Interviewer: The target is a probable nicotinate-nucleotide adenylyltransferase from Clostridium. Where is the binder modelled to sit?

Designer: On a surface of lysine-rich loops and neighbouring helices, including the end of the target chain. All the structures and binding outcomes here are computed, not measured.

Interviewer: The target sequence is: MTNKAILGGTFDPIHNAHINVAYEALEKFNLEEIIFIPAGNPPHKINLKKTPAHIRYEMVKLAIEKEKRFSISDFEIKAKGLSYTYKTLKYFKEKEPETNWYFITGEDCLSYLEHWKHIDKVFDMCNFVIFSRKGFKEKEEIIKKKKHILDKYGNKILFMDTSILDISSTKIRNRVKEGKEISFYLPDKVYKFIFENNLYK

The starting minibinder, of 81 residues, is: QIDLEDYDEKDFIKAILLAFKLQLAWMRGNDKKYKKRLKKFQKEFNKAAKKYGFSLEEALQVHEDLEGELEFKYKDKVMKQ

Predicted structure:
Amino acid sequence: MTNKAILGGTFDPIHNAHINVAYEALEKFNLEEIIFIPAGNPPHKINLKKTPAHIRYEMVKLAIEKEKRFSISDFEIKAKGLSYTYKTLKYFKEKEPETNWYFITGEDCLSYLEHWKHIDKVFDMCNFVIFSRKGFKEKEEIIKKKKHILDKYGNKILFMDTSILDISSTKIRNRVKEGKEISFYLPDKVYKFIFENNLYK
Amino acid sequence: QIDLEDYDEKDFIKAILLAFKLQLAWMRGNDKKYKKRLKKFQKEFNKAAKKYGFSLEEALQVHEDLEGELEFKYKDKVMKQ
């Protein structure tokens, strides 16, 4: 059976914490491939203060180009209508029905996982993976949310403990506005792309 | 819902390219260029929507449906800005 994962995100920009999670997932779940899927636009809303989709896509493409086990999909960017996890999983499951799919997301989804459209069908189509920080005393709020989610969904969710790099897209964007160094947070080609195109200023 | 057969995408290309250009101006911190391009975008968006009698919601759906593909098709032209 072929094992593959989907790693969705805005990737504005993609950074080394995203890459770290991807490599840890490859090893933990013996994956043949991780498909990075940059998010499309929210439905029924034009947000004119946003990073265009093709720019986010290009940065992901640059970030993953050296790893043959990583690939990119423009599915969510080009999808008509609502673009959400169920629709994405359905598309890939139908394209590769014999593949054992993993969907990888972070702990911040715990606050709204129950409100995801078609969440029960999502669990039917994939191994749902939540990665979390290891080596930190977890806040009581996170422990309570994990207990609630486990009580409700039980064995449908896999938790992956990983060393989390303290890197976020928001931190990177803010540092560019402040004229601060960012080269160590990103793959080299992504850093060069941001600099050469004067992005995030 | 609006189907692709209900309109000609050519009528929306100018508005979509202006949206991309204004977003690029915003990303580059150019507030003056952003504001100028926003006015042009609003004019072209409304012109396209009016041609087909689209409500705001319908026109937004059409823009959303075309945006991803057209961004890829014209990226080199726009990024030269």

Each variant carries mutations in the parent, the best binder so far. Is Q23W with E67Y an upgrade or a downgrade?

Designer: A large predicted downgrade. In the parent, Q23 on helix 1 lies against target L48, K50 and P52, while E67 on helix 3 hydrogen-bonds to target N41 and forms a salt bridge with K50. The variant has no reliable placement. Two bulky rings may fit poorly where these polar side chains sit.

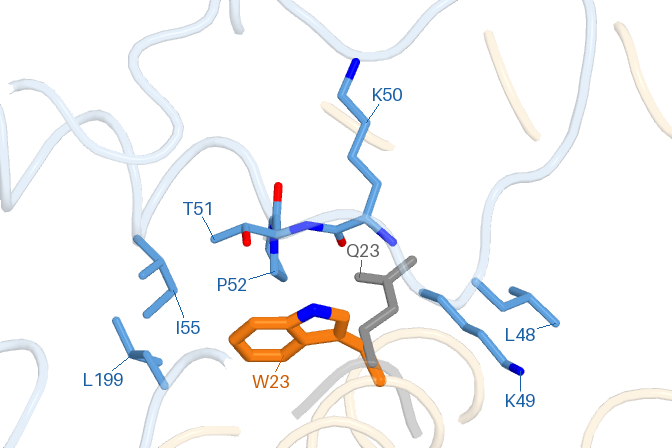
Q23W near target L48, K50 and P52, with the old side chain gray, the new one orange and the target's residues blue. The close-ups each come from a single predicted structure, whose polar contacts are dashed; the text counts only contacts that most of the models share.

Interviewer: Does R28K with H63Q weaken or strengthen the association?

Designer: It is predicted to weaken it greatly. Binder R28 hydrogen-bonds to the target's N197 backbone and touches N198, and binder H63 meets target I46. The variant's position is uncertain. Lysine keeps the charge, so arginine's shape may matter, but losing the histidine could equally be responsible.

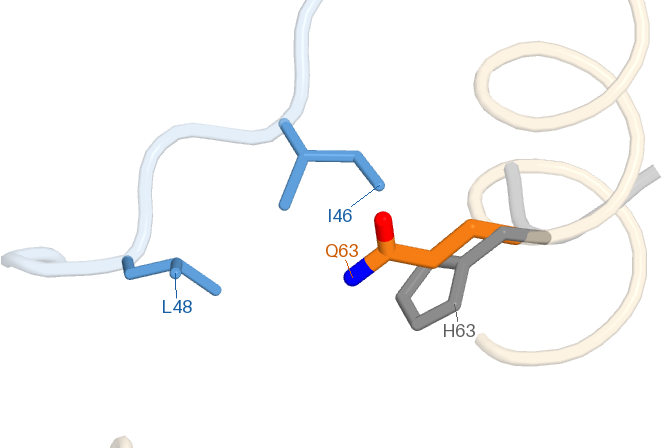
H63Q near target I46 and L48, laid onto the parent's pose.

Interviewer: Does L60T leave affinity intact?

Designer: No, predicted affinity drops steeply. Binder L60, on helix 3, rests against target I46, and with threonine no convincing complex emerges. This parent may depend on that hydrophobic contact.

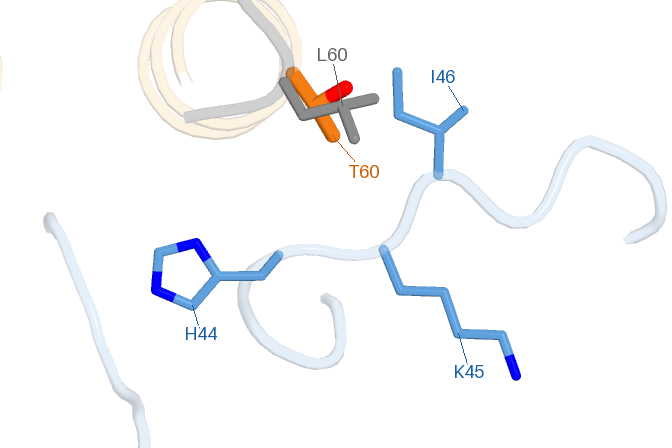
L60T beside target H44, K45 and I46, laid onto the parent's pose.

Interviewer: Is Q23M with R28S predicted to strengthen or weaken binding?

Designer: To weaken it severely, leaving no dependable pose. Methionine lacks glutamine's polar amide, and serine is probably too short to reach the target's N197 backbone. Either helix 1 change could be costly.

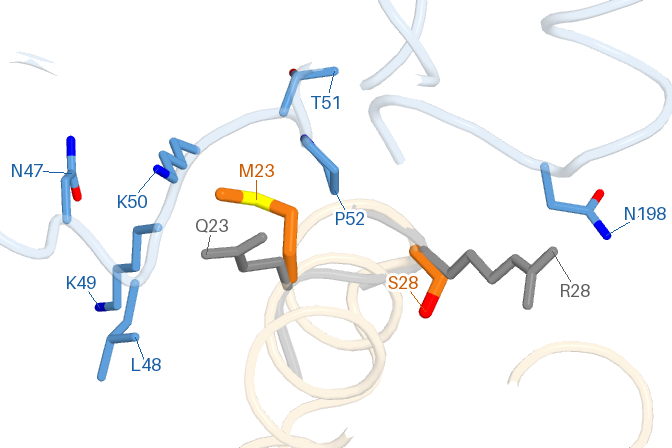
Q23M and R28S with target L48, K50, P52 and N198, laid onto the parent's pose.

Interviewer: Does Q23G with L60A make a tighter or a looser binder?

Designer: Much looser in the prediction, with no settled placement. Both mutations shorten side chains, presumably removing packing along the target loop from I46 to P52. Glycine may also destabilize helix 1.

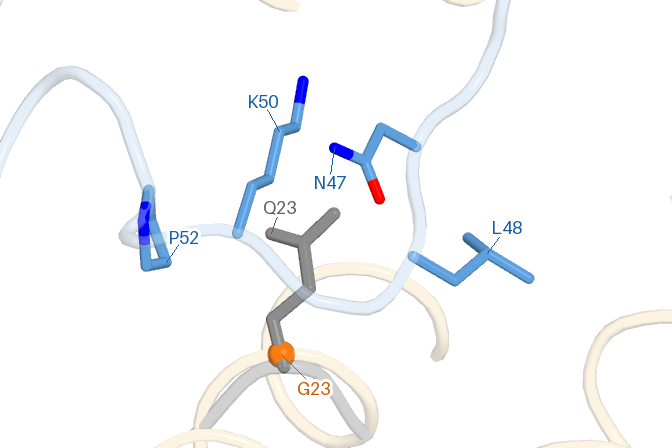
Q23G near target N47, L48, K50 and P52, laid onto the parent's pose.

Interviewer: Which way does affinity move with D65E and M79D?

Designer: Sharply downward, as modelled. On helix 3, D65 hydrogen-bonds with target K80 and G81, and M79 lies against target I55 and N197. The new contacts are uncertain, though putting a charge beside an isoleucine is a plausible penalty.

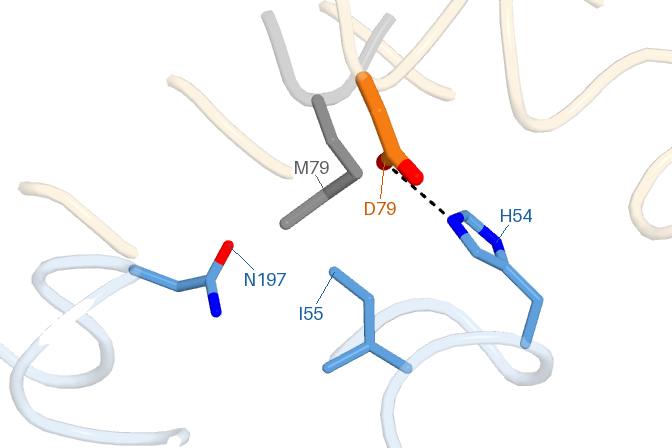
M79D with target H54, I55 and N197.

Interviewer: Is L4Y with Q23E an upgrade or a downgrade?

Designer: A major computed downgrade, without a trustworthy pose. Binder L4, in a loop, only grazes target K80. Binder Q23 is more involved, and glutamate there adds a charge and removes a hydrogen-bond donor. That is a possible cause, but the pair doesn't isolate it.

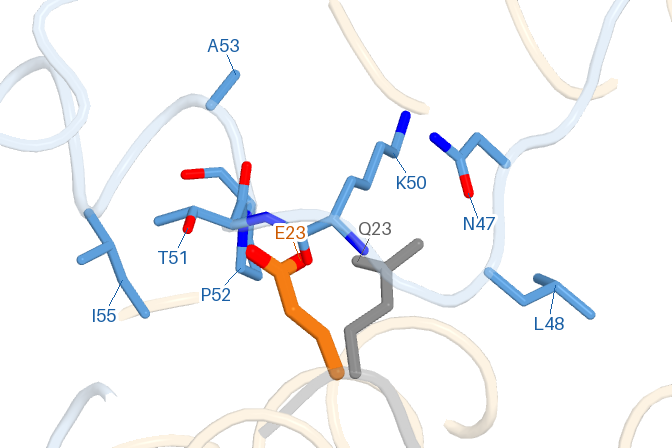
Q23E near target N47, L48, K50 and P52, laid onto the parent's pose.

Interviewer: Does G29Y with L66Q weaken or strengthen the association?

Designer: It greatly weakens the predicted association, and no clear binding mode remains. Binder G29, in a loop, just brushes target K201, as L66 on helix 3 does target K80. Such marginal contacts don't explain the loss.

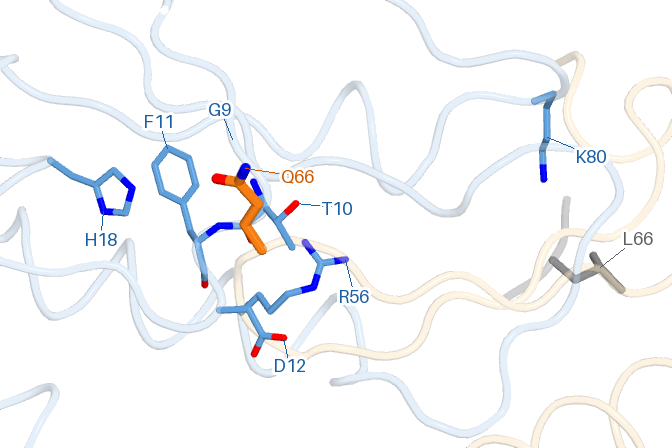
L66Q with target residues including F11, R56 and K80, laid onto the parent's pose.

Interviewer: Does affinity stay intact with Y34D?

Designer: No, expected affinity falls a long way. Binder Y34, on helix 2, leans on target K49, and the variant cannot be placed reliably. Aspartate could attract a lysine, but a ring along the lysine's hydrocarbon stem seems more useful here.

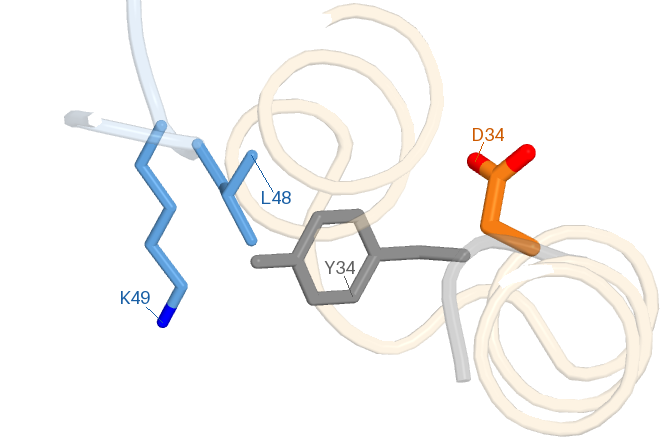
Y34D beside target L48 and K49, laid onto the parent's pose.

Interviewer: Is E64L with D65S predicted to strengthen or weaken binding?

Designer: To strengthen it, so this becomes the parent. Binder position 64 trades a hydrogen bond to the target's H44 backbone for packing against H44 and K45. Binder S65 loses aspartate's hydrogen bonds and hardly reaches target K80, while binder Q23 gains a bond to the target's N47 backbone. The added nonpolar contact may outweigh the losses.

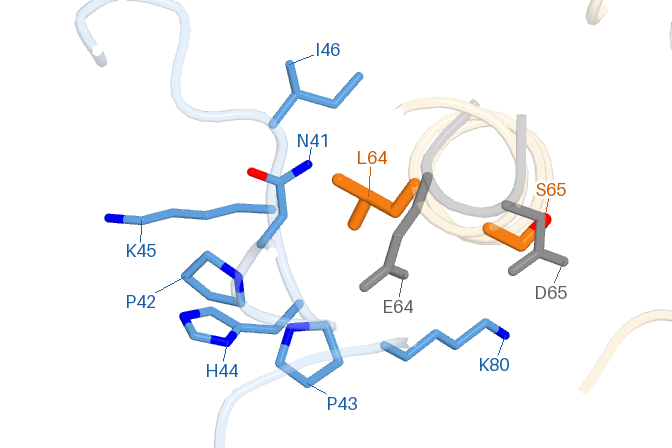
E64L and D65S with target H44, K45, I46 and K80.

Interviewer: Relative to that parent, is L22V with Y34W tighter or looser?

Designer: Far looser by prediction, with no credible pose. Binder L22 on helix 1 contacts target L48, and binder Y34 contacts target K49. Valine may fall short, or tryptophan may crowd the loop.

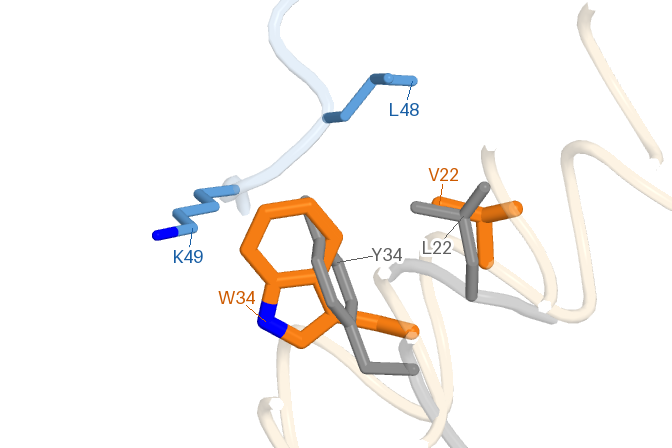
L22V and Y34W beside target L48 and K49, laid onto the parent's pose.

Interviewer: Which direction does affinity take with F45Y and H63S?

Designer: Downward, as computed. Binder F45 on helix 2 and H63 on helix 3 both touch target I46, and neither replacement keeps a steady contact. Uncovering that hydrophobic side chain probably accounts for the decline.

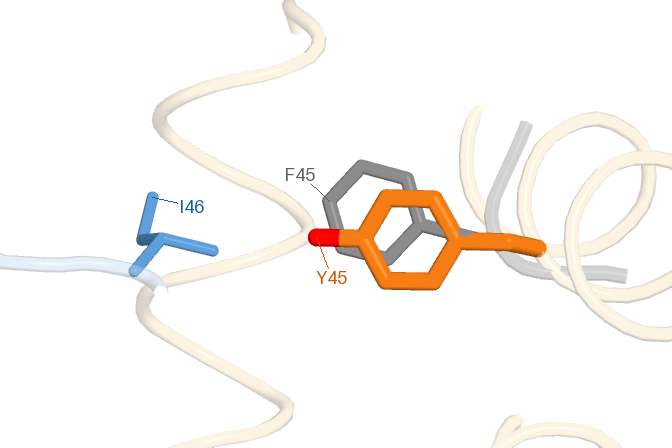
F45Y with target I46.

Interviewer: Is S65D with E71Y an upgrade or a downgrade?

Designer: A predicted upgrade, and both carry forward. The binder's restored D65 meets target K80 and hydrogen-bonds to the G81 backbone. Binder Y71 keeps contact with target P52 and H54 but gives up glutamate's bond to the A53 backbone. Binder L64 also reaches target N41, while binder Q23 loses target N47 and K50. Tyrosine may suit the proline and histidine rings, though either mutation could supply the gain.

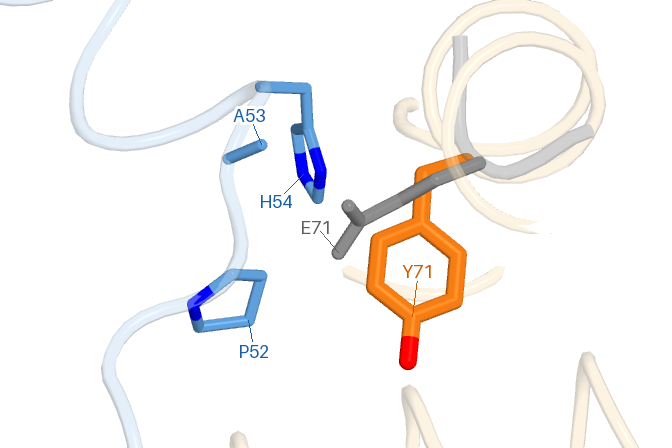
E71Y with target P52, A53 and H54.

Interviewer: Does R28Q with F41I weaken or strengthen the association?

Designer: It weakens the modelled association drastically, leaving the pose unresolved. Glutamine may miss arginine's bond to the target's N197 backbone, and isoleucine on helix 2 may cover target L48 less well than a ring does.

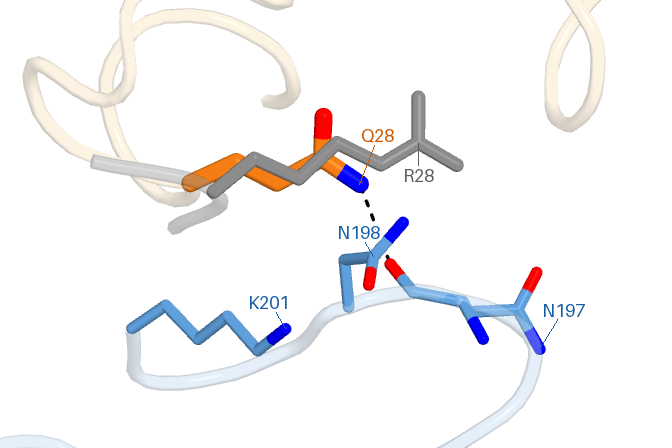
R28Q with target N197, N198 and K201.

Interviewer: Does R28Y with D65Q leave affinity intact?

Designer: No, predicted affinity drops heavily. Binder Y28 only skims the target's tail, losing the N197 bond, and binder Q65 touches target G81 without aspartate's hydrogen bond. Binder M27 loses its packing on target Y200 and its backbone bond to K201, and binder F72 loses target Y57. New contacts from binder Q23 and L24 apparently cannot compensate.

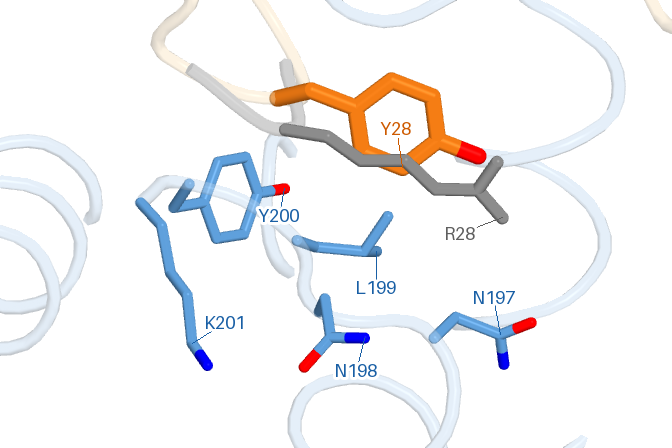
R28Y with target N197 through K201.

Interviewer: Is F41Y with L60T predicted to strengthen or weaken binding?

Designer: To strengthen it, giving a new parent. Binder Y41 still covers target L48, and binder T60 touches target H44 and K45 as well as I46. Binder Q23 gains bonds to the target's N47 and K50 backbones, and binder L64 gains contact with target H44. L60T alone fares badly in the starting design, so its effect seems to depend on its surroundings, perhaps binder Y41 or L64.

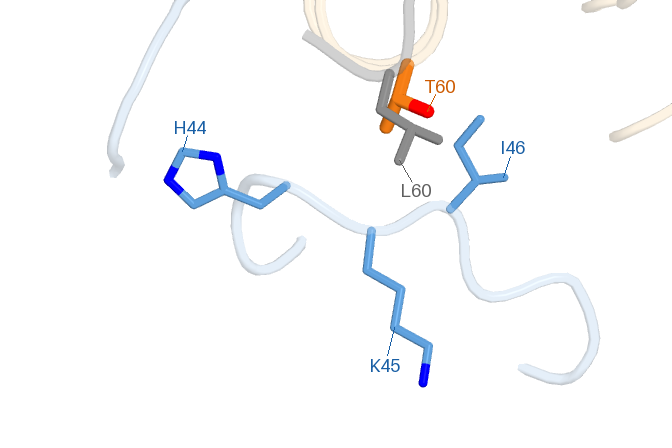
L60T with target H44, K45 and I46.

Interviewer: Is the K75Y variant tighter or looser than its parent?

Designer: Tighter in the prediction, and it is kept. Binder K75, on helix 3, touches target H54 and forms a salt bridge with E58. Tyrosine gives up the bridge but lies across H54, I55 and E58. Binder F20 shifts from target H54 to I55, and the binder's G68 backbone gains a hydrogen bond to target H54. Broad packing appears to be worth more here than the charge pair.

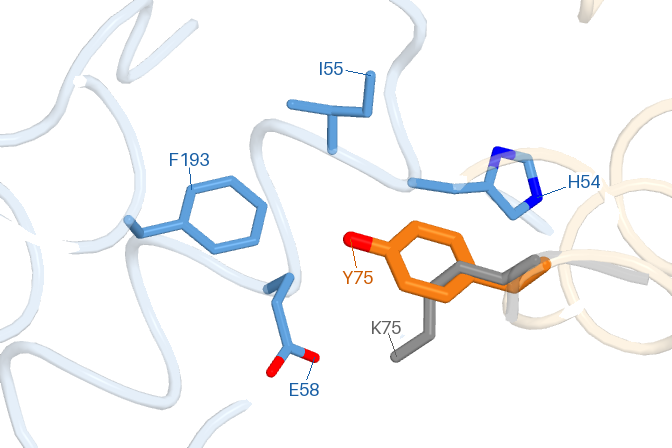
K75Y with target H54, I55, E58 and F193.

Interviewer: Which way does affinity move with G68N and E69I?

Designer: Predicted affinity moves downward. On helix 3, N68 loses glycine's backbone bond to target H54 and makes only glancing contacts, while I69 loses glutamate's salt bridge with target K78. Binder F45 and L64 also let go of target I46, and binder D65 of target K80, suggesting that the binder sits less snugly.

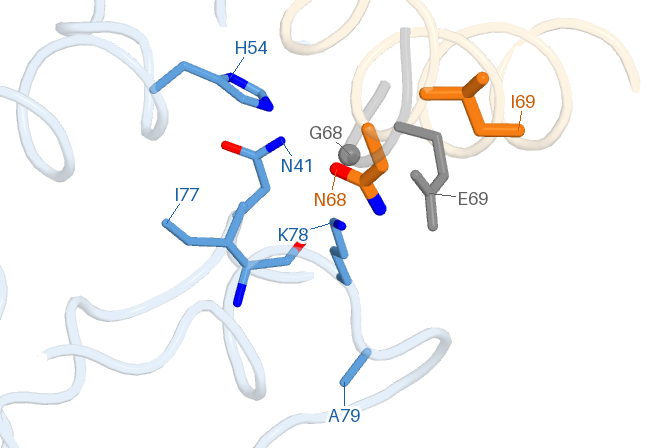
G68N and E69I with target H54, I77, K78 and A79.

Interviewer: Which design ranks best overall?

Designer: The one carrying F41Y, L60T, E64L, E71Y and K75Y, with aspartate back at position 65. It is predicted to bind far better than the start, with a confidently modelled interface.

Its sequence is: QIDLEDYDEKDFIKAILLAFKLQLAWMRGNDKKYKKRLKKYQKEFNKAAKKYGFSLEEATQVHLDLEGELYFKYYDKVMKQ

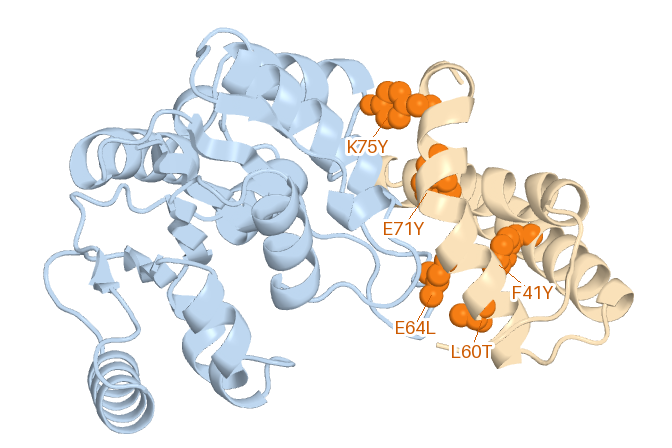
The final complex, with the target pale blue, the binder pale orange and side chains that differ from the start as orange spheres.

Interviewer: What does this target want from a binder?

Designer: The predictions favor covering the target loop from H44 to P52. Binder F45, T60, H63 and L64 surround target I46, binder L22 and Y41 cover target L48, and the binder's W26 and Y34 rings lie against target K49. Binder Q23 supplies an amide that bonds to the loop's backbone.

Around target H54 and I55, they favor aromatic side chains at binder positions 71, 72 and 75, flanked by nonpolar F20 and M79. The binder's acidic D65 and E69 meet target K80 and K78, with glycine at binder position 68 probably allowing a close approach. Binder M27 and R28 hold the target's tail through packing and bonds to its backbone.

They disfavor aspartate at binder position 34. Every variant replacing binder Q23, R28 or H63 also ranks lower, though always alongside another mutation, so keeping those is a precaution. Threonine at binder position 60 is favored only in the company of other changes, so avoid judging it apart from its neighbours.